The target is the bacterial crossover junction endodeoxyribonuclease RuvC, which cleaves Holliday junctions during DNA recombination. The site is a mostly helical surface, bordered by a strand and by loops, and the binder is a 64-residue minibinder. All structures and outcomes here are computed predictions, not assay measurements.

Target sequence: MRIIGVDPGTKVTGVGIIDVNDGGDFSPVFFAPLKFKDNLDNVIFQFFTQLKDIVEEYKPDIAVIEDIFYAVNIKSTIMLAHLRGSAITLFKLNNMPVYSYTPLDVKKTIAGYGRAEKEQVKFLVEHLLNIDLNGYPLDVSDALALAICHANYAMFG

Starting binder: QKLDLSDPRVLRNALSPDGYYGLAALVRNIKSPEHIRFVRRALRRFDVIPEIRQNVERILRAMQ

Co-folded model of the target and the binder:
Amino acid sequence: MRIIGVDPGTKVTGVGIIDVNDGGDFSPVFFAPLKFKDNLDNVIFQFFTQLKDIVEEYKPDIAVIEDIFYAVNIKSTIMLAHLRGSAITLFKLNNMPVYSYTPLDVKKTIAGYGRAEKEQVKFLVEHLLNIDLNGYPLDVSDALALAICHANYAMFG
Amino acid sequence: QKLDLSDPRVLRNALSPDGYYGLAALVRNIKSPEHIRFVRRALRRFDVIPEIRQNVERILRAMQ
């Protein structure tokens, strides 16, 4: 089973792909930051087209995208909703089921409690997948954490 | 990646908020009813913060 995780951001979007093996072990397949230019219409287009190329190359079975959590800044929340809508459309065009988790859900699944720091989540993701995320933005570890979170819910949920 | 769930030091670490392991790694290593019993024993034996305890107990019930 191959799961793609997406942490949308208008400047940087995190993408992570894992395989869940028959024994329940995880294997990293792909992870990268996606970076965009400033113009909003260009950001949505670059987001969609870069994500589409990744989906076509890696052929994930399941998509996981961060759920909208009410941010302090309404403008940022609206911008993220545009990206999320774009991603969901792409995934549905590829016949992929789409799941969503809040940052709280992800932290509880990875670390066992919701007030875990993002650096602790990154550390745990690195060890769980046996990868080095040094030099990557936290968006990438967050995207991998989304995929892991779903893998655990699909197993027990 | 692989954890020895019969070792109480491993379980104490995995159930700690600042441990080297984490809940996801613990859960992925639960393969049998015997492993569930080890985790439940650790929950009784060690001071596990309430949020982690509640989360682990929910997961173990879902496995049974």
């Amino acid at each position: 089973m191959r799961i793609i995780g997406v942490d949308p951001g208008t400047k940087v979007t995190g993408v992570g792909i894992i395989d869940v093996n028959d024994g329940g072990d995880f294997s990293p397949v792909f992870f990268a930051p996606l970076k965009f230019k400033d113009n909003l219409d260009n950001v949505i287009f670059q987001f969609f087209t870069q994500l589409k190329d990744i989906v076509e190359e890696y052929k994930p079975d399941i998509a996981v995208i961060e759920d909208i959590f009410y941010a302090v800044n309404i403008k940022s929340t609206i911008m993220l909703a545009h990206l999320r809508g774009s991603a969901i459309t792409l995934f549905k065009l590829n016949n992929m089921p789409v799941y969503s988790y809040t940052p709280l859900d992800v932290k509880k699944t990875i670390a066992g409690y919701g007030r875990a720091e993002k650096e602790q989540v990154k550390f745990l993701v690195e060890h769980l997948l046996n990868i080095d995320l040094n030099g990557y933005p936290l968006d990438v570890s967050d995207a991998l954490a989304l995929a892991i979170c779903h893998a655990n819910y699909a197993m027990f949920g | 990646q692989k954890l020895d769930l019969s070792d109480p030091r491993v379980l104490r670490n995995a159930l700690s908020p600042d441990g080297y392991y984490g809940l996801a790694a613990l859960v992925r290593n639960i393969k049998s009813p015997e492993h569930i019993r080890f985790v439940r024993r650790a929950l009784r034996r060690f001071d596990v913060i309430p949020e982690i305890r509640q989360n682990v107990e929910r997961i173990l019930r879902a496995m049974q």

In the starting model, Leu23 and Ala24 of the binder's helix 2 make backbone hydrogen bonds with the target's Thr109–Ile110 stretch, while helix 4 reaches target Tyr113 and Phe156. Each trial makes a substitution in the incumbent, the best design so far.

Trial 1, E51D, leaves predicted binding about unchanged, and the starting design stays. In helix 4, binder Glu51 rests against target Tyr113 and hydrogen-bonds to the Gly114 backbone. The shorter aspartate only grazes this loop, but its negative charge near target Arg115 may compensate.

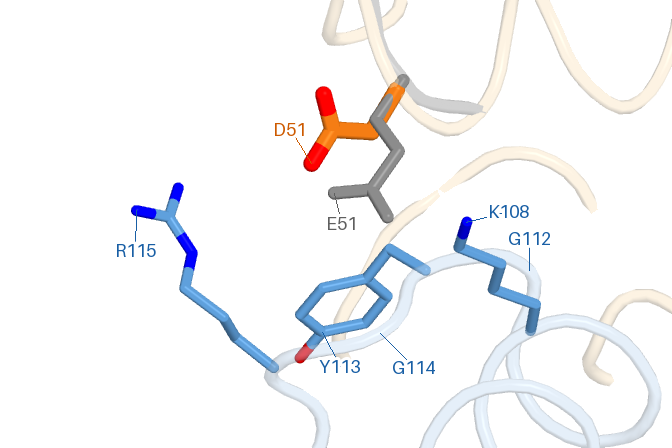
E51D, with the old side chain gray, the new one orange, and target residues including Tyr113 and Arg115 blue. Only one of the repeated predictions is pictured each time, with dashes for its possible hydrogen bonds; the text follows the consensus of the predictions, so the two can differ.

Trial 2, A25S, scores level with the incumbent and is not kept. Binder Ala25, in helix 2, just brushes target Leu128. Serine adds only a hydroxyl, but the variant's placement is too uncertain to interpret.

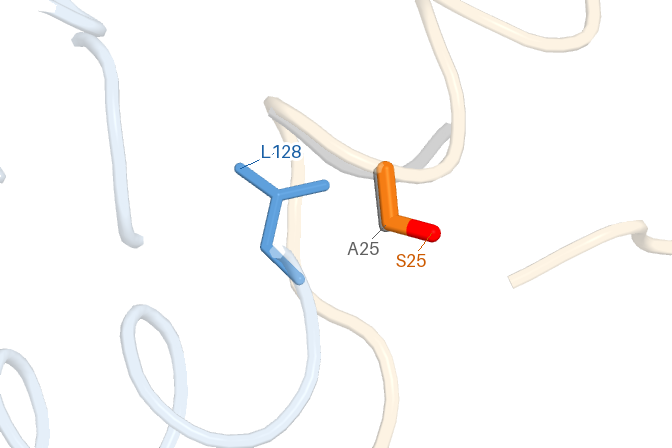
A25S beside target Leu128.

In trial 3, E51Q is predicted to impair binding. Glutamine resembles glutamate without the charge, and the binder no longer docks reliably. Since aspartate is tolerated, charge may matter more than length here.

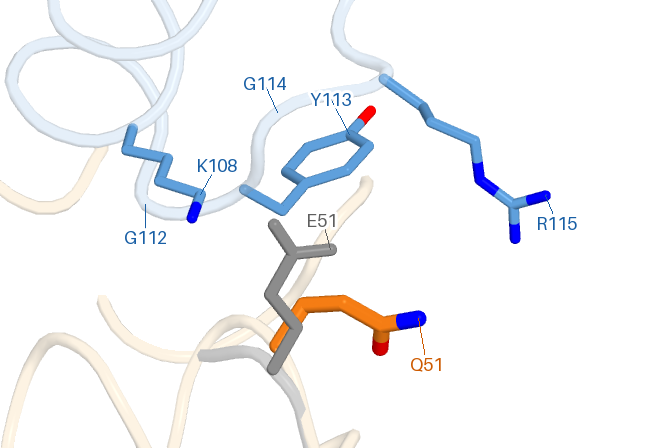
E51Q laid onto the earlier pose, near target Tyr113 and Arg115.

Trial 4, I52V, is computed to be unfavorable. Binder Ile52, in helix 4, lies against target Gly112 and Tyr113. Valine is one carbon smaller and may cover that patch less well, though its pose is uncertain.

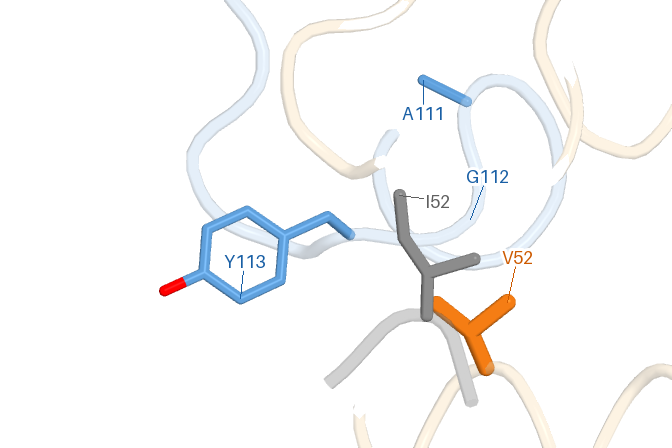
I52V with target Ala111, Gly112 and Tyr113.

Trial 5, R44E, is computed to be neutral and is set aside. Neither residue at this helix 3 position holds a lasting contact with the target. The binder shifts and its Arg28 lets go of target Gly24, at no evident cost.

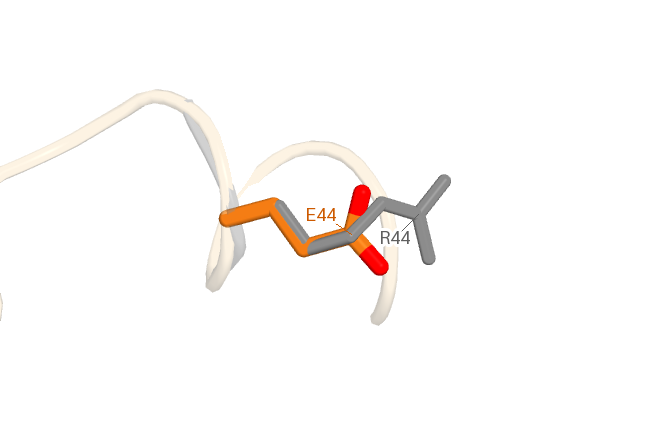
R44E, with the old binder laid onto the new pose and no target residue nearby.

Trial 6, A24W, scores below the incumbent. Binder Ala24 nestles against target Ile110, where the two backbones meet. No dependable pose emerges with tryptophan, whose large ring probably obstructs that close approach.

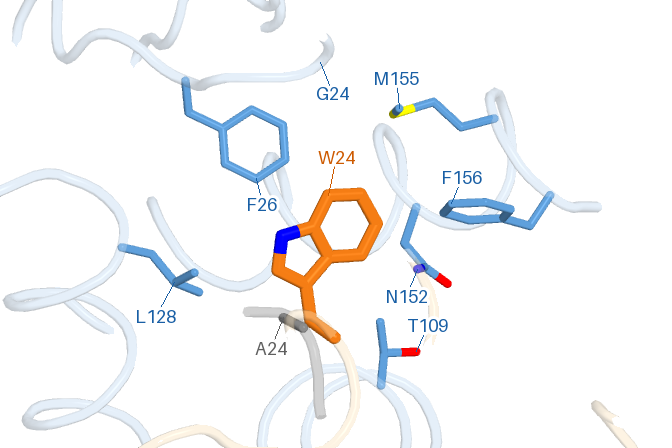
A24W among target Phe26, Thr109, Asn152 and Phe156.

In trial 7, G22S is predicted to boost binding greatly. In the loop before helix 2, binder Gly22 only skims target Ile110 and Leu124, whereas serine packs against Leu124. Binder Val27 trades target Phe156 for Met155, and binder Arg28 gains a hydrogen bond to the target's Ala151 backbone, although binder Ala24 loses its bond to Ile110. Serine may fill a small gap and stiffen the loop. G22S is carried forward.

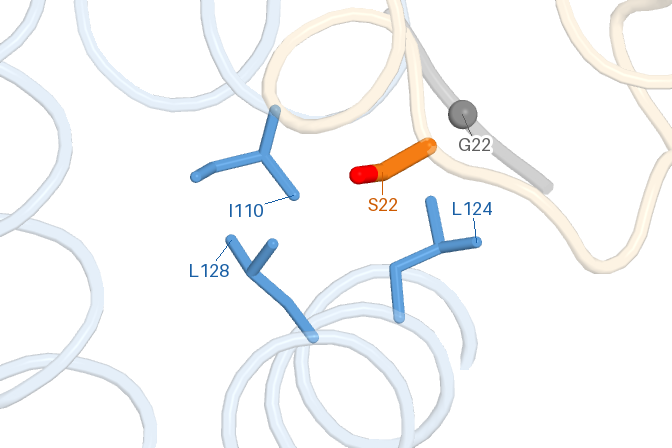
G22S with target Ile110, Leu124 and Leu128.

Trial 8 repeats E51Q, which scores far below the new incumbent. Binder Glu51 now also forms a salt bridge with target Arg115. A neutral amide cannot replace that pairing, which may be why the docking is again unresolved.

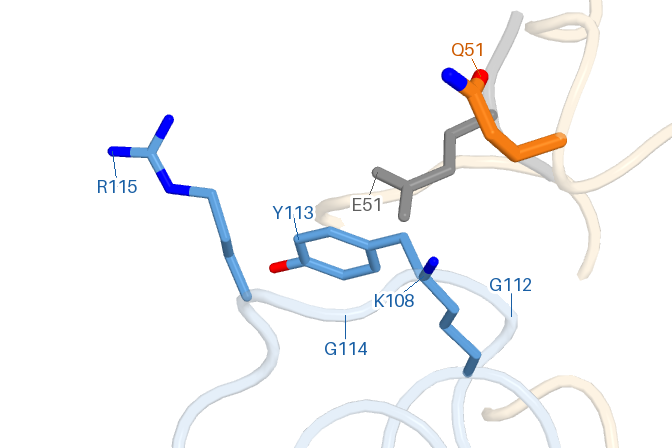
E51Q near target Tyr113, Gly114 and Arg115.

Trial 9, I52N, is predicted to diminish binding sharply. A polar amide replaces the hydrocarbon covering target Gly112 and Tyr113, and the binder cannot be placed with confidence. Together with the valine result, this suggests that both size and hydrophobicity count.

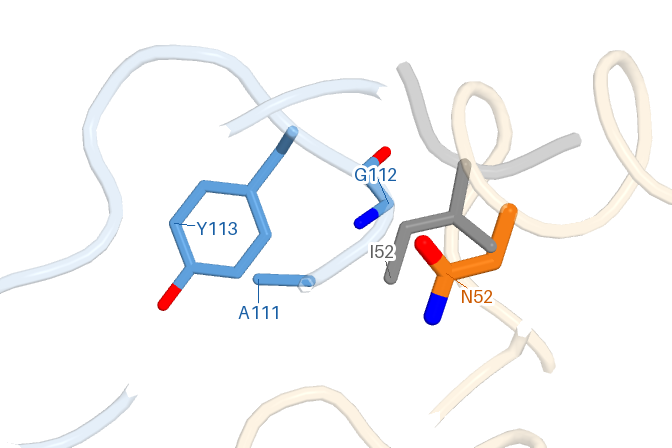
I52N beside target Gly112 and Tyr113.

Trial 10, E51L, is computed to be unfavorable. The binder adopts another pose, with Leu51 against target Thr109, Asn152 and Phe156 instead of Tyr113 and Arg115. Losing the carboxylate plausibly releases helix 4 from that loop.

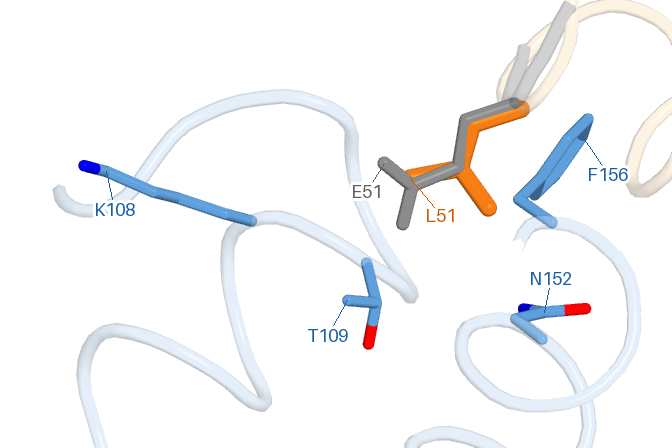
E51L, with the old binder laid onto the new pose, near target Thr109, Asn152 and Phe156.

In trial 11, I59A is predicted to impair binding severely. Binder Ile59 has only glancing contact with target Phe156, too little to explain the loss of a well-defined pose. Its bulk may help support helix 4 within the binder.

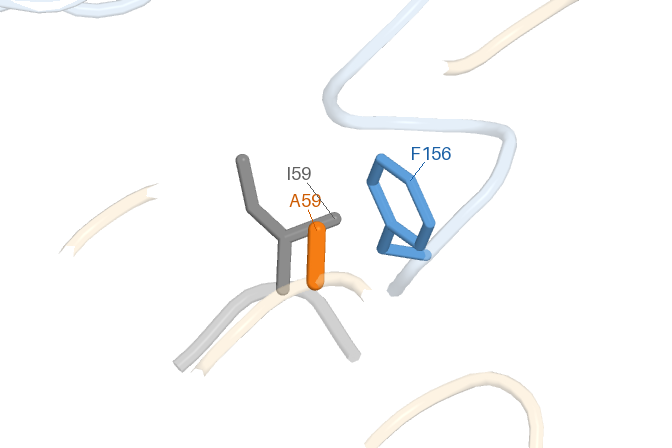
I59A beside target Phe156.

Trial 12, E51K, scores far below the incumbent. Lysine puts a positive charge where glutamate pairs with target Arg115. Repulsion is a likely cause, although the modelled complex is too uncertain to show it.

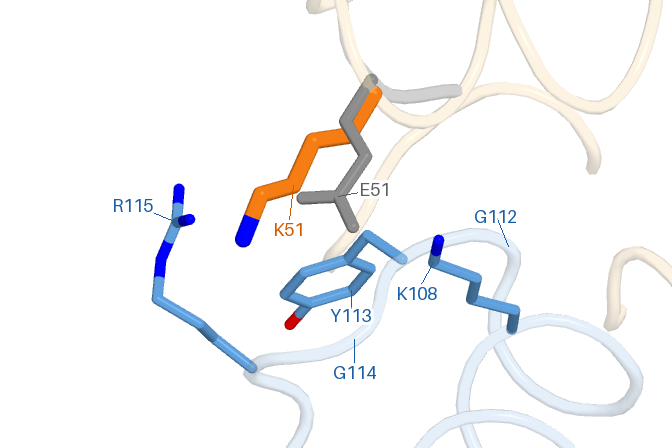
E51K laid onto the earlier pose, near target Lys108, Tyr113 and Arg115.

Trial 13, Y20K, is computed to be strongly unfavorable. Tyr20, in a binder loop, leans on target Phe123. A flexible, charged lysine is presumably a poor partner for that ring, and the variant finds no settled position.

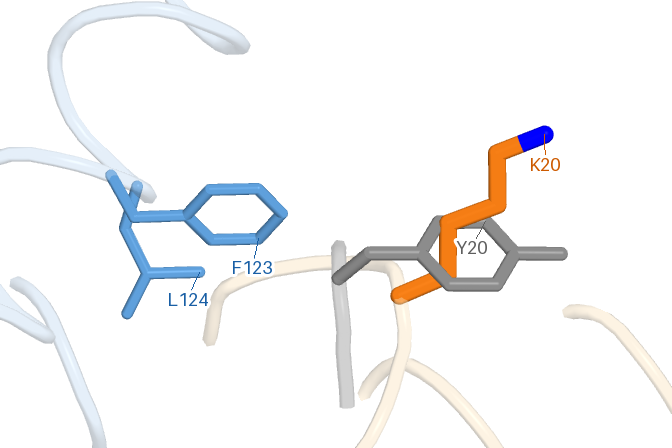
Y20K laid onto the earlier pose, beside target Phe123 and Leu124.

In trial 14, K2E is predicted to diminish binding greatly. Near the binder's N-terminus, Lys2 brushes target Asp25, while Glu2 has no stable partner and the binder sits differently. Repulsion from Asp25 may contribute, but so faint a contact hardly explains the size of the loss.

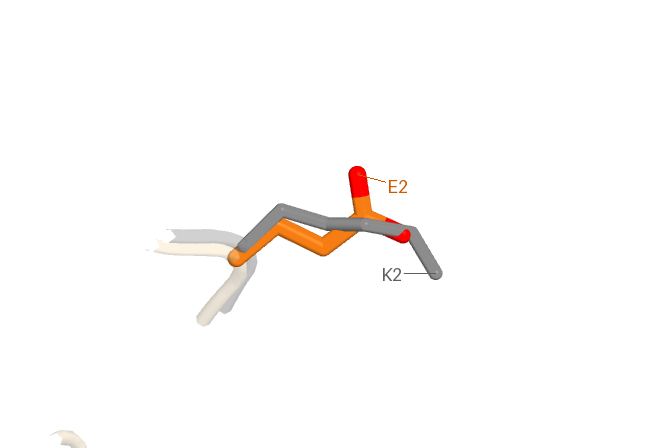
K2E, with the old binder laid onto the new pose and no target residue in range.

Trial 15, R28A, is predicted to improve binding. Arg28, in binder helix 2, hydrogen-bonds to target Gly24, Ala151 and Asn152. Alanine gives up those bonds but stays against target Phe26 and Met155. Elsewhere, binder Gln1 and the Tyr20 backbone gain hydrogen bonds to target His127, and binder Tyr21 settles against it too. Binder Val27 leaves Met155, and Glu51 loses its bond to target Gly114. The smaller side chain may let the binder seat better toward His127. R28A joins G22S in the incumbent.

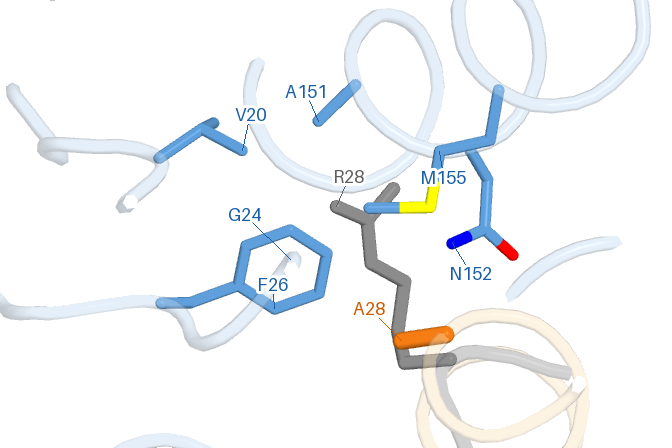
R28A with target Gly24, Phe26, Asn152 and Met155.

Trial 16, A25I, scores far below this incumbent. Binder Ala25 lies at the edge of target Leu128, and the variant has no trustworthy pose. With serine tolerated earlier, the bulk of isoleucine is the likely problem.

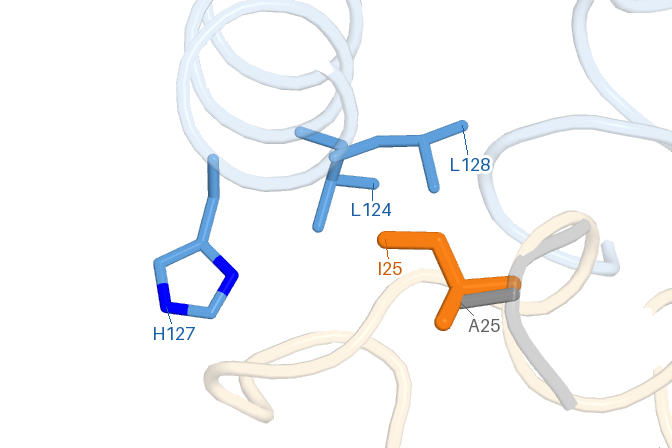
A25I laid onto the earlier pose, near target Leu124, His127 and Leu128.

Trial 17, A62V, is computed to be highly unfavorable. Binder Ala62 grazes target Phe156, whereas Val62 meets target Asn130 in a different docking arrangement. A branched side chain may fit helix 4 poorly, but the contacts do not settle the cause.

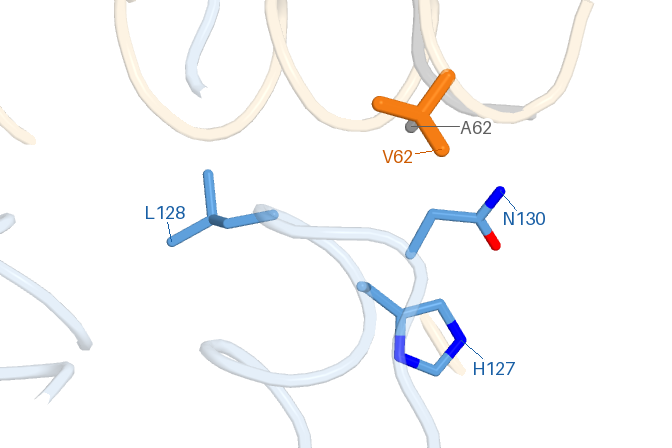
A62V, with the old binder laid onto the new pose, near target His127, Leu128 and Asn130.

In trial 18, Y20I is predicted to impair binding heavily. Binder Tyr20 lies against target Phe123 and His127, while Ile20 keeps no steady contact in a rearranged complex. Isoleucine and lysine both losing suggests a need for the flat aromatic ring, beyond hydrophobicity alone.

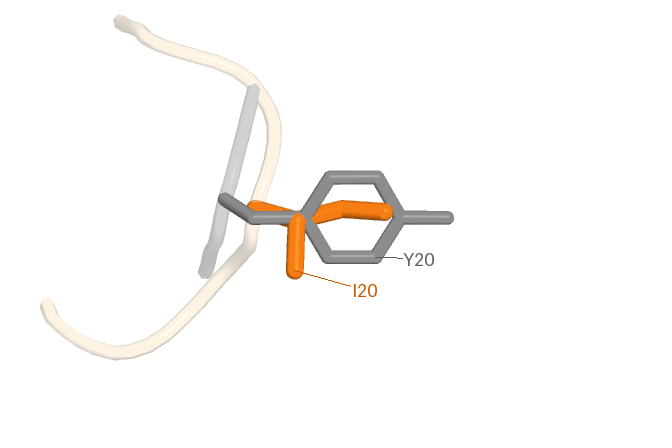
Y20I, with the old binder laid onto the new pose and no target residue close by.

Trial 19, A28P, scores far below the incumbent. Proline keeps target Met155 but exchanges Phe26 for Gly24. Binder Gln1 and Tyr20 lose their hydrogen bonds to target His127, and Gln1 leaves target Leu128. Lacking a backbone amide hydrogen, proline probably distorts helix 2.

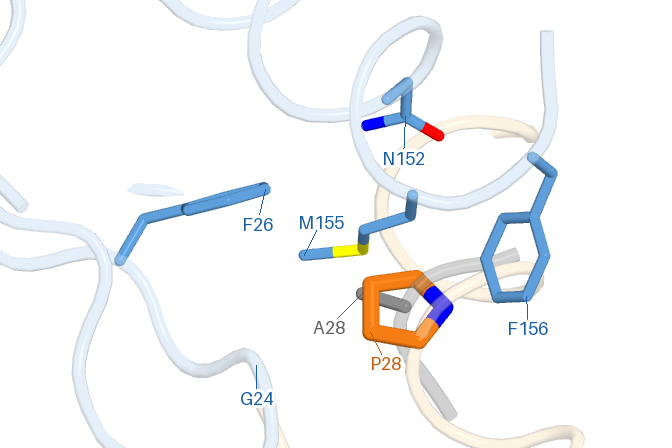
A28P with target Gly24, Phe26 and Met155.

The best design overall is G22S/R28A, which scores far above the start and has a confidently predicted interface.

Final binder: QKLDLSDPRVLRNALSPDGYYSLAALVANIKSPEHIRFVRRALRRFDVIPEIRQNVERILRAMQ

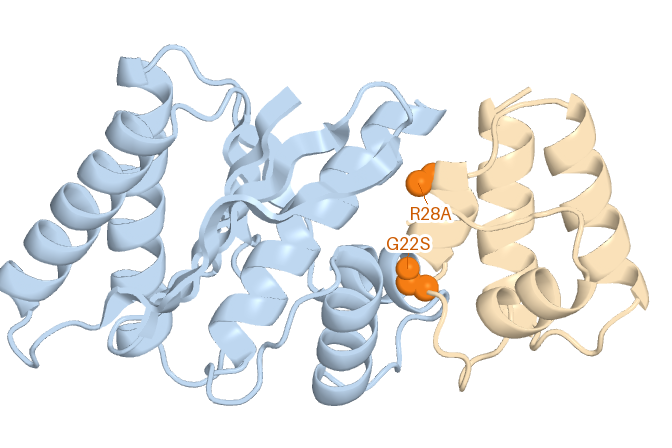
The final complex, with the target pale blue, the binder pale orange and the G22S/R28A side chains as orange spheres.

The predictions favor a binder that brings the backbone of its residues 23 and 24 up to target Thr109 and Ile110, with several small side chains nearby. Binder position 22 does better with serine than glycine against target Leu124, and position 28 does better with alanine than arginine against target Phe26 and Met155, despite the hydrogen bonds given up. Bulky residues at binder positions 24 and 25, and proline at 28, are disfavored.

Around that center, the models favor an aromatic ring at binder position 20 for target Phe123 and His127, an acid at 51 for target Arg115, and a hydrophobic side chain of isoleucine's size at 52 for target Gly112 and Tyr113. Removing or reversing the charge at 51 is consistently predicted to weaken binding. The predictions also favor keeping binder Lys2, Ile59 and Ala62, where substitutions are costly even though the contacts they replace look slight.